Minibinder design against a Streptomyces carrier domain-containing protein

The target is a carrier domain-containing protein from Streptomyces, and the sequence used here may cover just one domain of it.

Target sequence: MCEGSPDLFDKGRPAVVGSSRESGAEAEGTSRVAAPHVSTESASSADRVVDVVLSVVAEVTGAGPHRLTDNFYEFGGTSLDAIRICLRVGRELGLDVTPETLLDSDDLGAFASAVASAMDAAVDAR

Starting binder, 63 residues: KNRIKKKLKKKAKKKLKGYPEKYVKAFYRYLDRLADEEDNEEILEKLADEKAEEVKEIIKEEA

The two are predicted to dock like this:
């Protein structure tokens, strides 16, 4: 995509101090998360999408809580569940979500990213 | 096996006529998984009919 971030430099990757110089977000020895300042307006919108997706999936499947790394089929999701999930997510976000998007996603995080991208596209088309 | 899958999808297409294709396609995936796990064609056809009606209900309730 047209990311081509000119921020130079950090090569968009972690390693470095680019964003987490102080390593202040050093949670529990889990991996080094990028800077804690990743929560901008864009991140806020994506966080909303993630919240909606996880909430709807838990409600429809009767299971939860889920993680973004969970695979839809591994926790027992069916394609009928996907239809209901996408209808509800789409209604909550005001856009048209196709069940194949969920079914083709490797995990819930990939699905949420695809929904967020579709939401941006739908706003543009209006 | 492929024959029964095609039969189930053909029947589902008729039962879901008028419903958006994106949901019909998702139901086809469900039918494929169902047929992979059950060999009895009579059971498959009965389940496919029941679940097709369930899809209609889901679309009506959520739309």
């Amino acid at each position: 995509m047209c990311e081509g971030s000119p921020d130079l430099f950090d090569k968009g990757r972690p390693a470095v101090v680019g964003s987490s110089r102080e390593s202040g977000a050093e949670a529990e020895g889990t991996s080094r998360v990028a800077a804690p300042h990743v929560s901008t307006e864009s991140a806020s919108s994506a966080d909303r999408v993630v919240d909606v997706v996880l909430s709807v999936v838990a409600e429809v499947t009767g299971a939860g809580p889920h993680r973004l790394t969970d695979n839809f089929y591994e926790f027992g999701g069916t394609s009928l569940d996907a239809i209901r999930i996408c209808l509800r997510v789409g209604r909550e976000l005001g856009l048209d979500v196709t069940p194949e998007t969920l079914l083709d996603s490797d995990d819930l995080g990939a699905f949420a990213s695809a929904v967020a991208s579709a939401m941006d596209a739908a706003v543009d088309a209006r | 096996k492929n024959r029964i899958k095609k039969k189930l999808k053909k029947k589902a297409k008729k039962k879901l006529k008028g419903y958006p294709e994106k949901y019909v396609k998702a139901f086809y995936r469900y039918l494929d998984r169902l047929a992979d796990e059950e060999d009895n064609e009579e059971i498959l056809e009965k389940l496919a009919d029941e679940k097709a009606e369930e899809v209609k209900e889901i679309i009506k309730e959520e739309a």

The site on the target is mostly helical. It has a hydrophobic patch (Leu80, Ile83, Leu87, Pro99, Leu103), a basic group (Arg84, Arg88, Arg91) and an acidic group (Asp96, Glu100, Asp104), with Tyr73, Thr78, Ser79 and Thr98 nearby. The starting binder meets it with helices 2 and 3.

All structures and binding outcomes here are computed predictions, with no affinity measurements behind them. Each trial mutates the reference, meaning the best design so far, and is compared with it. Mutations are always in the binder.

Trial 1. Arg29Pro + Arg33Gln + Ile58Val. On helix 2, Arg29 lies against target Leu103 and forms a salt bridge with Asp104, while Arg33 touches Tyr73. On helix 3, Ile58 contacts target Leu80, Ile83 and Arg84. It seems from the prediction that this variant binds far less strongly than the reference, and it is dropped. The complex is too uncertain to assign new contacts. Proline could both disrupt helix 2 and remove a charge pair, but the other mutations also shorten interface side chains, so none can be singled out.

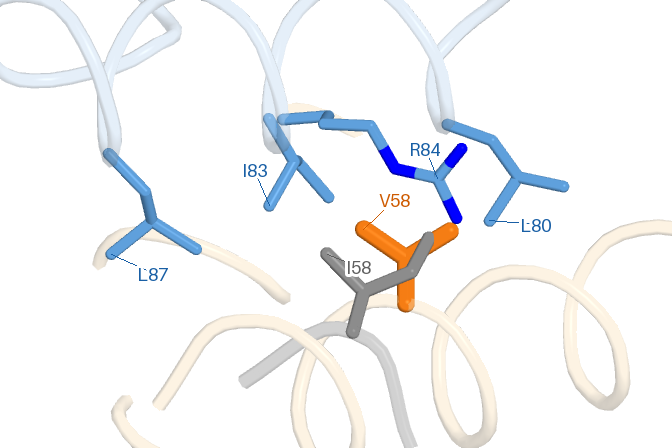
Ile58Val with target Leu80, Ile83, Arg84 and Leu87; in all close-ups the old side chain is gray, the new one orange and target residues blue. These views use one predicted model apiece and draw its polar contacts as dashes; some don't hold up in repeat predictions, and the text doesn't count them.

Trial 2. Tyr23Trp + Tyr30Met + Ile58Val. Both tyrosines are on helix 2: Tyr23 rests against target Ile83, Leu87 and Pro99, and Tyr30 against Thr78 and Leu80. Ile58 contacts target Leu80, Ile83 and Arg84. The predicted binding outcome is a loss, so the reference stays. Again no reliable binding geometry emerges. All the new side chains are hydrophobic, which suggests that shape matters too. Ile58Val is shared with trial 1, but is untested alone.

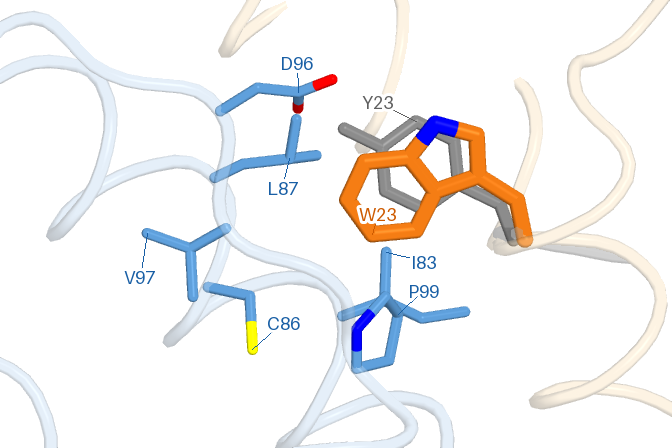
Tyr23Trp with target Ile83, Cys86, Leu87, Asp96, Val97 and Pro99.

Trial 3. Asn2Pro + Glu57Arg. Neither Asn2, at the start of helix 1, nor Glu57, on helix 3, keeps up any contact with the target. The modelled interface is plausibly more stable, and this variant becomes the reference. The new residues also stay clear of the target, so contacts do not explain the gain. Proline is often well tolerated at the start of a helix, and an effect on the binder's own fold is possible.

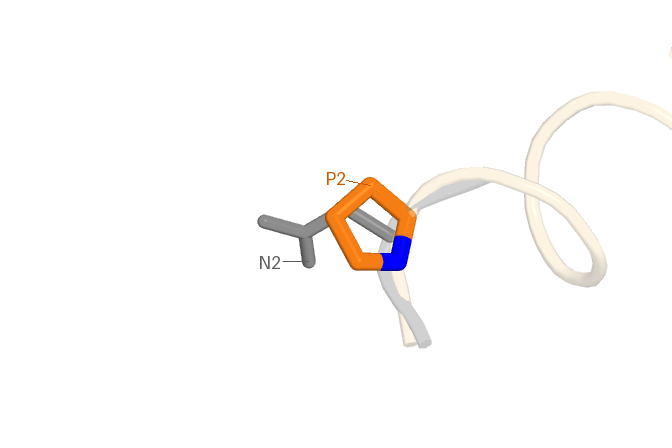
Asn2Pro, with no target residue close enough to draw.

Trial 4. Lys25Arg. Lys25, on helix 2, only grazes target Glu100. It seems that the variant binds more strongly in the prediction, and the mutation is carried forward. Arg25 lies along Glu100 and forms a salt bridge with it, and binder Arg29 now pairs with Glu100 as well. Arginine's longer reach and broad guanidinium group probably engage this carboxylate better than lysine does, although the charge is the same.

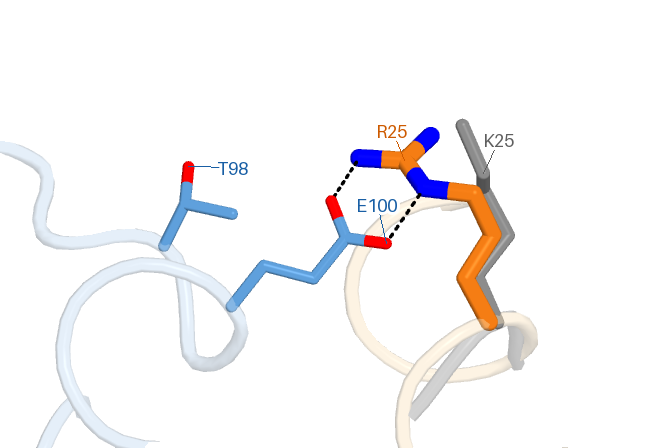
Lys25Arg with target Thr98 and Glu100.

Trial 5. Lys22Gln + Lys46Arg + Ala63Gln. Lys22, on helix 2, forms a salt bridge with target Asp96 and touches Thr98 and Pro99. Lys46 on helix 3 and the terminal Ala63 have no lasting target contact. The predicted binding outcome is a wash, and the reference is unchanged. Gln22 keeps Thr98 and Pro99 but loses the salt bridge, while Arg46 and Gln63 add no contacts. Binder Glu54 and Val55 also lose touch with target Leu80. Either these losses are small or something offsets them.

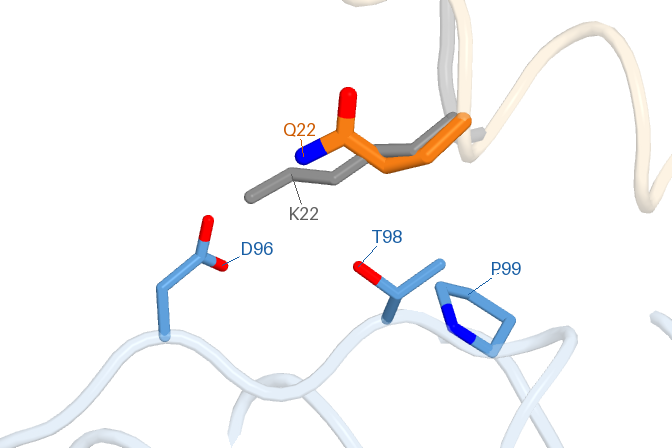
Lys22Gln with target Asp96, Thr98 and Pro99.

Trial 6. Ala26Tyr + Glu54Trp + Glu61Asp. Ala26, on helix 2, sits against target Ile83 and Pro99. On helix 3, Glu54 touches target Leu80 and Glu61 pairs with Arg84. The modelled interface is plausibly far less stable, and the mutations are discarded. The binder has no dependable placement. A tyrosine ring may not fit the space that alanine occupies, though the bulky tryptophan or the shorter aspartate could also contribute.

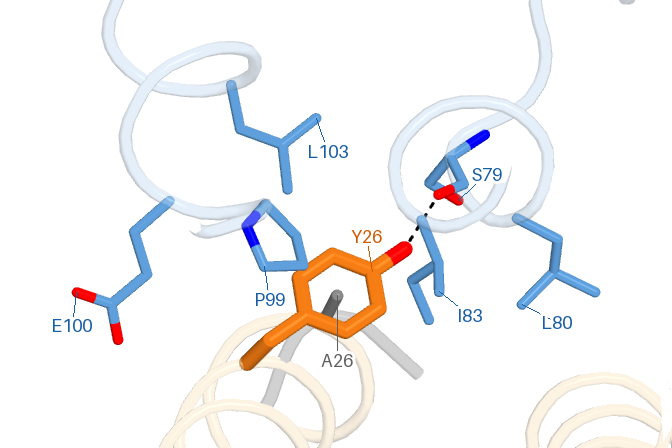
Ala26Tyr with target Ser79, Leu80, Ile83, Pro99, Glu100 and Leu103.

Trial 7. Lys22Gln. Lys22 still pairs with target Asp96 and touches Thr98 and Pro99. It seems that this variant binds less strongly in the prediction, so lysine stays. Gln22 contacts only Pro99. Losing the charge pair with Asp96 is the likely cost, but the even result of trial 5 suggests that the cost depends on the rest of the sequence.

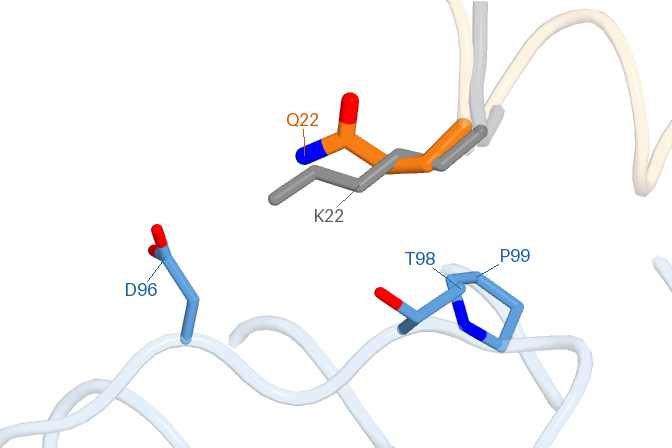
Lys22Gln with target Asp96, Thr98 and Pro99.

Trial 8. Ile59Arg. Ile59, on helix 3, makes only glancing contact with target Ile83 and Leu87. The predicted binding outcome is a large loss, and the reference stands. Arg59 finds no lasting partner on the target, and binder Tyr30 trades its contact with target Leu80 for Ser79. Isoleucine may help hold the binder's helices in place beside the hydrophobic patch, a role poorly suited to a long, charged side chain.

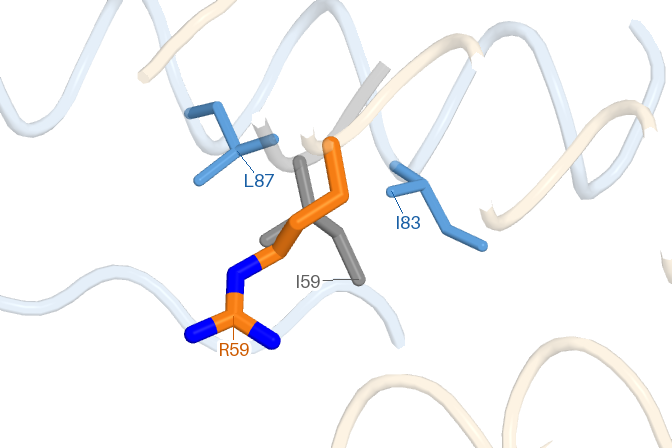
Ile59Arg with target Ile83 and Leu87.

Trial 9. Lys15Arg + Asp36Glu + Ala63Gln. Lys15 on helix 1, Asp36 on helix 2 and Ala63 at the chain's end all lack persistent target contacts. The modelled interface is plausibly more stable, and all three mutations join the reference. None of the new residues engages the target, so contacts offer no explanation. Glutamate suits a helix better than aspartate does, but the gain belongs to the set as a whole.

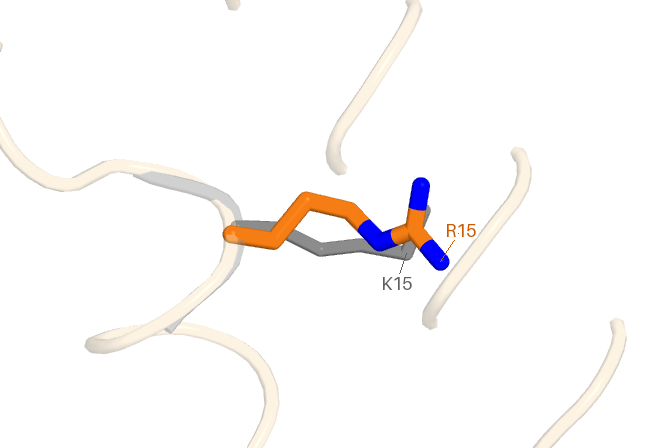
Lys15Arg, with no target residue close enough to draw.

Trial 10. Lys22Gln + Tyr23Leu + Tyr28Phe. In this reference, Lys22 pairs with target Asp96 and touches Pro99, and Tyr23 covers Ile83, Leu87 and Pro99. Tyr28, also on helix 2, is outside the interface. It seems that the variant binds about as strongly as the reference in the prediction, and it is not adopted. Gln22 touches only Thr98, Leu23 keeps Leu87 and Pro99 but not Ile83, and Phe28 adds no contact. Binder Ile58 also loses target Leu80. Leucine may preserve enough hydrophobic cover to stand in for tyrosine.

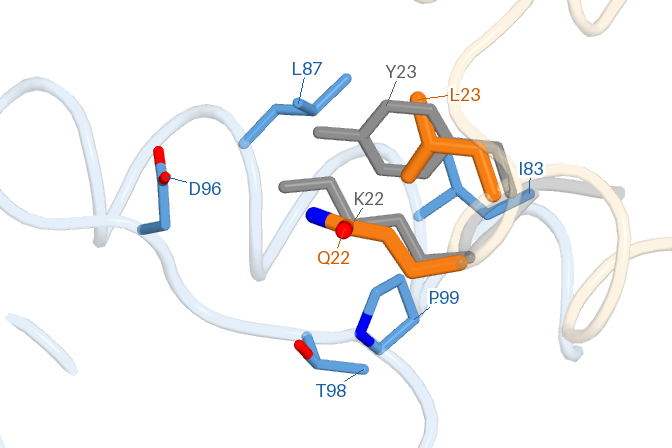
Tyr23Leu and Lys22Gln with target Ile83, Leu87, Asp96, Thr98 and Pro99.

Trial 11. Lys17Glu + Lys22Gln + Tyr23Leu. Lys17 sits in a binder loop with no regular target contact. Lys22 engages target Asp96 and Pro99, and Tyr23 engages Ile83, Leu87 and Pro99. The predicted binding outcome is a wash, leaving the reference as it is. Glu17 stays off the target, Gln22 touches Thr98 and Pro99, and Leu23 again contacts Leu87 and Pro99. Binder Val55 loses target Leu80. The Asp96 salt bridge appears dispensable in this combination, for reasons the contacts do not show.

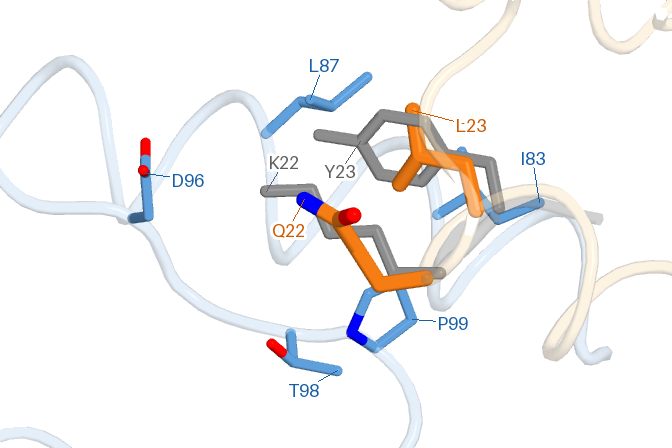
Tyr23Leu and Lys22Gln with target Ile83, Leu87, Asp96, Thr98 and Pro99.

Trial 12. Phe27Leu + Arg29Leu + Glu62Leu. On helix 2, Phe27 touches target Leu80, and Arg29 pairs with Glu100 and Asp104 while lying against Leu103. Glu62, on helix 3, contacts target Arg84, Leu87 and Arg88, forms salt bridges with Arg84, Arg88 and Arg91, and has a backbone hydrogen bond to Arg91. The modelled interface is plausibly far less stable, and the variant is dropped. Leu27 just brushes Leu80, and Leu29 is only faintly in touch with Ser79 and Leu103. Leu62 stays against Arg84, Leu87 and Arg88 without the polar bonds. Binder Glu54 gains a salt bridge with target Arg84 but, like Val55 and Ile58, leaves Leu80. Lost charge pairing and looser packing probably both contribute.

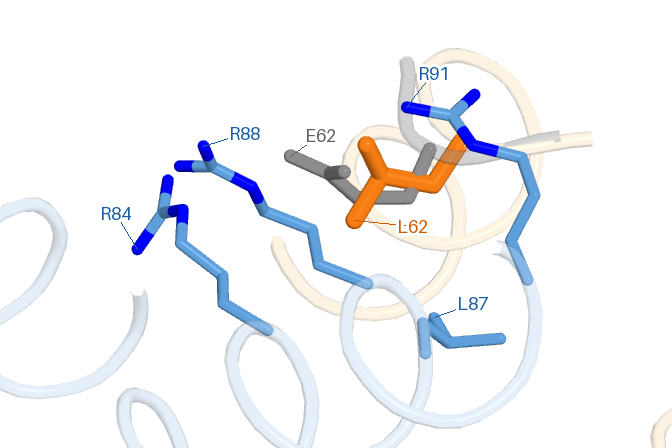
Glu62Leu with target Arg84, Leu87, Arg88 and Arg91.

Trial 13. Glu62Ile. Glu62 pairs with target Arg84, Arg88 and Arg91 and touches Leu87. It seems that the variant binds far less strongly in the prediction, so glutamate stays. Ile62 contacts Leu87, Arg88 and Arg91 and keeps the backbone hydrogen bond, but cannot form salt bridges. As in trial 12, binder Glu54 pairs with target Arg84, and Glu54, Val55 and Ile58 lose Leu80. This single mutation suggests that the carboxylate anchors helix 3 to the arginine cluster, and that hydrophobic contact is no substitute.

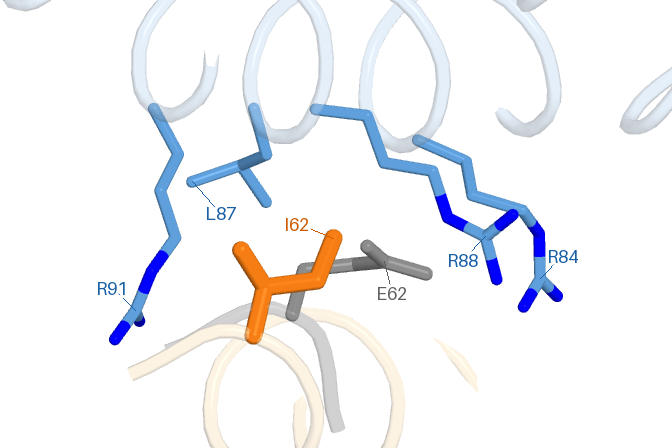
Glu62Ile with target Arg84, Leu87, Arg88 and Arg91.

Trial 14. Lys14Arg + Lys51Thr. Lys14, on helix 1, has no sustained target contact, while Lys51, on helix 3, lies against target Leu80. The predicted binding outcome is a large loss, and neither mutation is kept. Arg14 stays off the target. Thr51 still touches Leu80, but binder Phe27, Tyr30 and Val55 no longer do. Short, beta-branched threonine may unsettle the helix and the packing around Leu80, although an effect of Lys14Arg cannot be excluded.

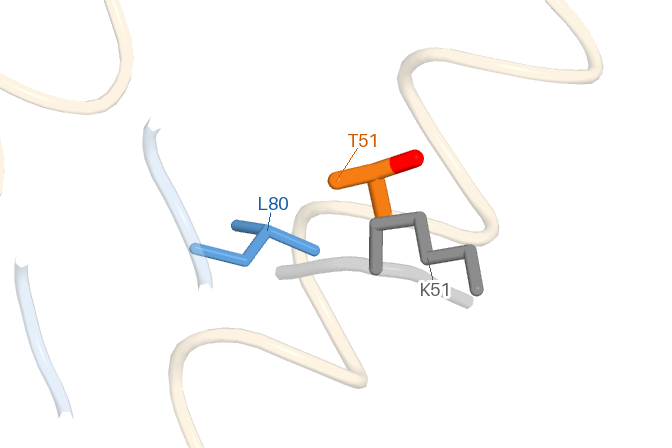
Lys51Thr with target Leu80.

Trial 15. Tyr23Leu + Val24Ile. Tyr23 covers target Ile83, Leu87 and Pro99, while its neighbor Val24 is outside the interface. The modelled interface is plausibly as stable as before, and the reference remains. Leu23 keeps Leu87 and Pro99, and Ile24 adds no target contact. Together with trials 10 and 11, this suggests that position 23 needs neither an aromatic ring nor the Ile83 contact.

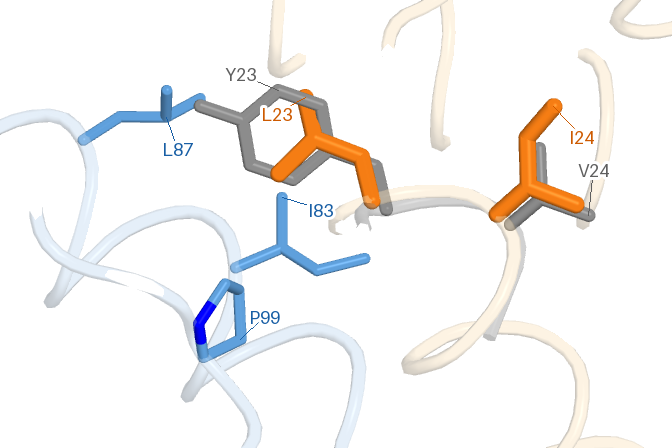
Tyr23Leu and Val24Ile with target Ile83, Leu87 and Pro99.

Trial 16. Glu54Asp. Glu54, on helix 3, rests against target Leu80. It seems that the variant binds about as strongly as the reference in the prediction, and it is not carried forward. The shorter Asp54 only skims Leu80 while keeping the negative charge, so this particular contact probably contributes little.

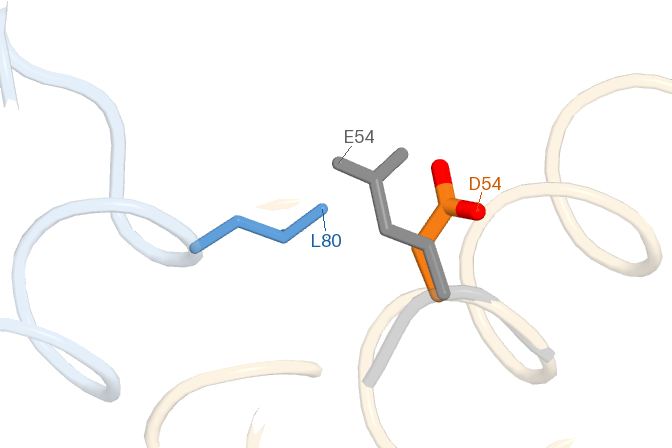
Glu54Asp with target Leu80.

The best design is the reference from trial 9, which carries Asn2Pro + Lys15Arg + Lys25Arg + Asp36Glu + Glu57Arg + Ala63Gln. It is predicted to bind far better than the starting binder, and its interface is modelled with confidence.

Final sequence: KPRIKKKLKKKAKKRLKGYPEKYVRAFYRYLDRLAEEEDNEEILEKLADEKAEEVKRIIKEEQ

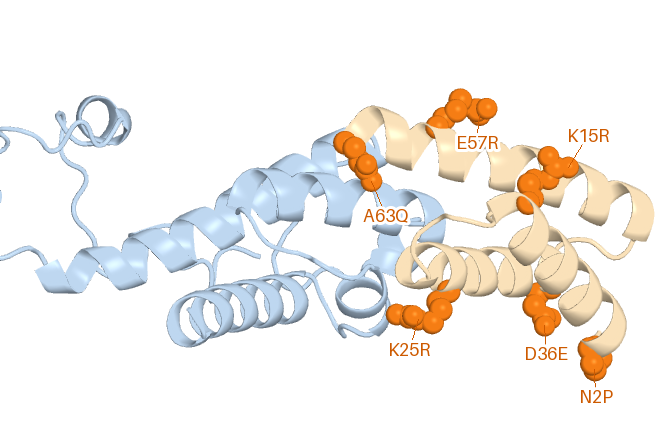
The whole final complex, with the target pale blue, the binder pale orange and side chains that differ from the start as orange spheres.

For this target, the predictions favor a hydrophobic center with matched charges on either side. Binder Tyr23, Ala26, Phe27, Tyr30, Val55 and Ile58 cover target Leu80, Ile83, Leu87 and Pro99, helped by Lys51 against Leu80. Position 23 appears to accept leucine, and position 54 aspartate. A small residue at 26 and a long one at 51 are the cautious choices, though both rest on combined mutations.

On helix 3, the predictions favor glutamate at 62 facing target Arg84, Arg88 and Arg91, with Glu61 also pairing with Arg84. On helix 2, they favor arginine at 25 for target Glu100, and retaining Arg29 for Glu100 and Asp104. Lysine at 22 suits target Asp96, although several combinations do as well without it.

The changes to avoid are a hydrophobic residue at 62, arginine in place of Ile59 and, on less direct evidence, proline within helix 2 or broad loss of packing around target Leu80. Positions outside the interface are also worth exploring, since they give predicted gains that contacts do not explain.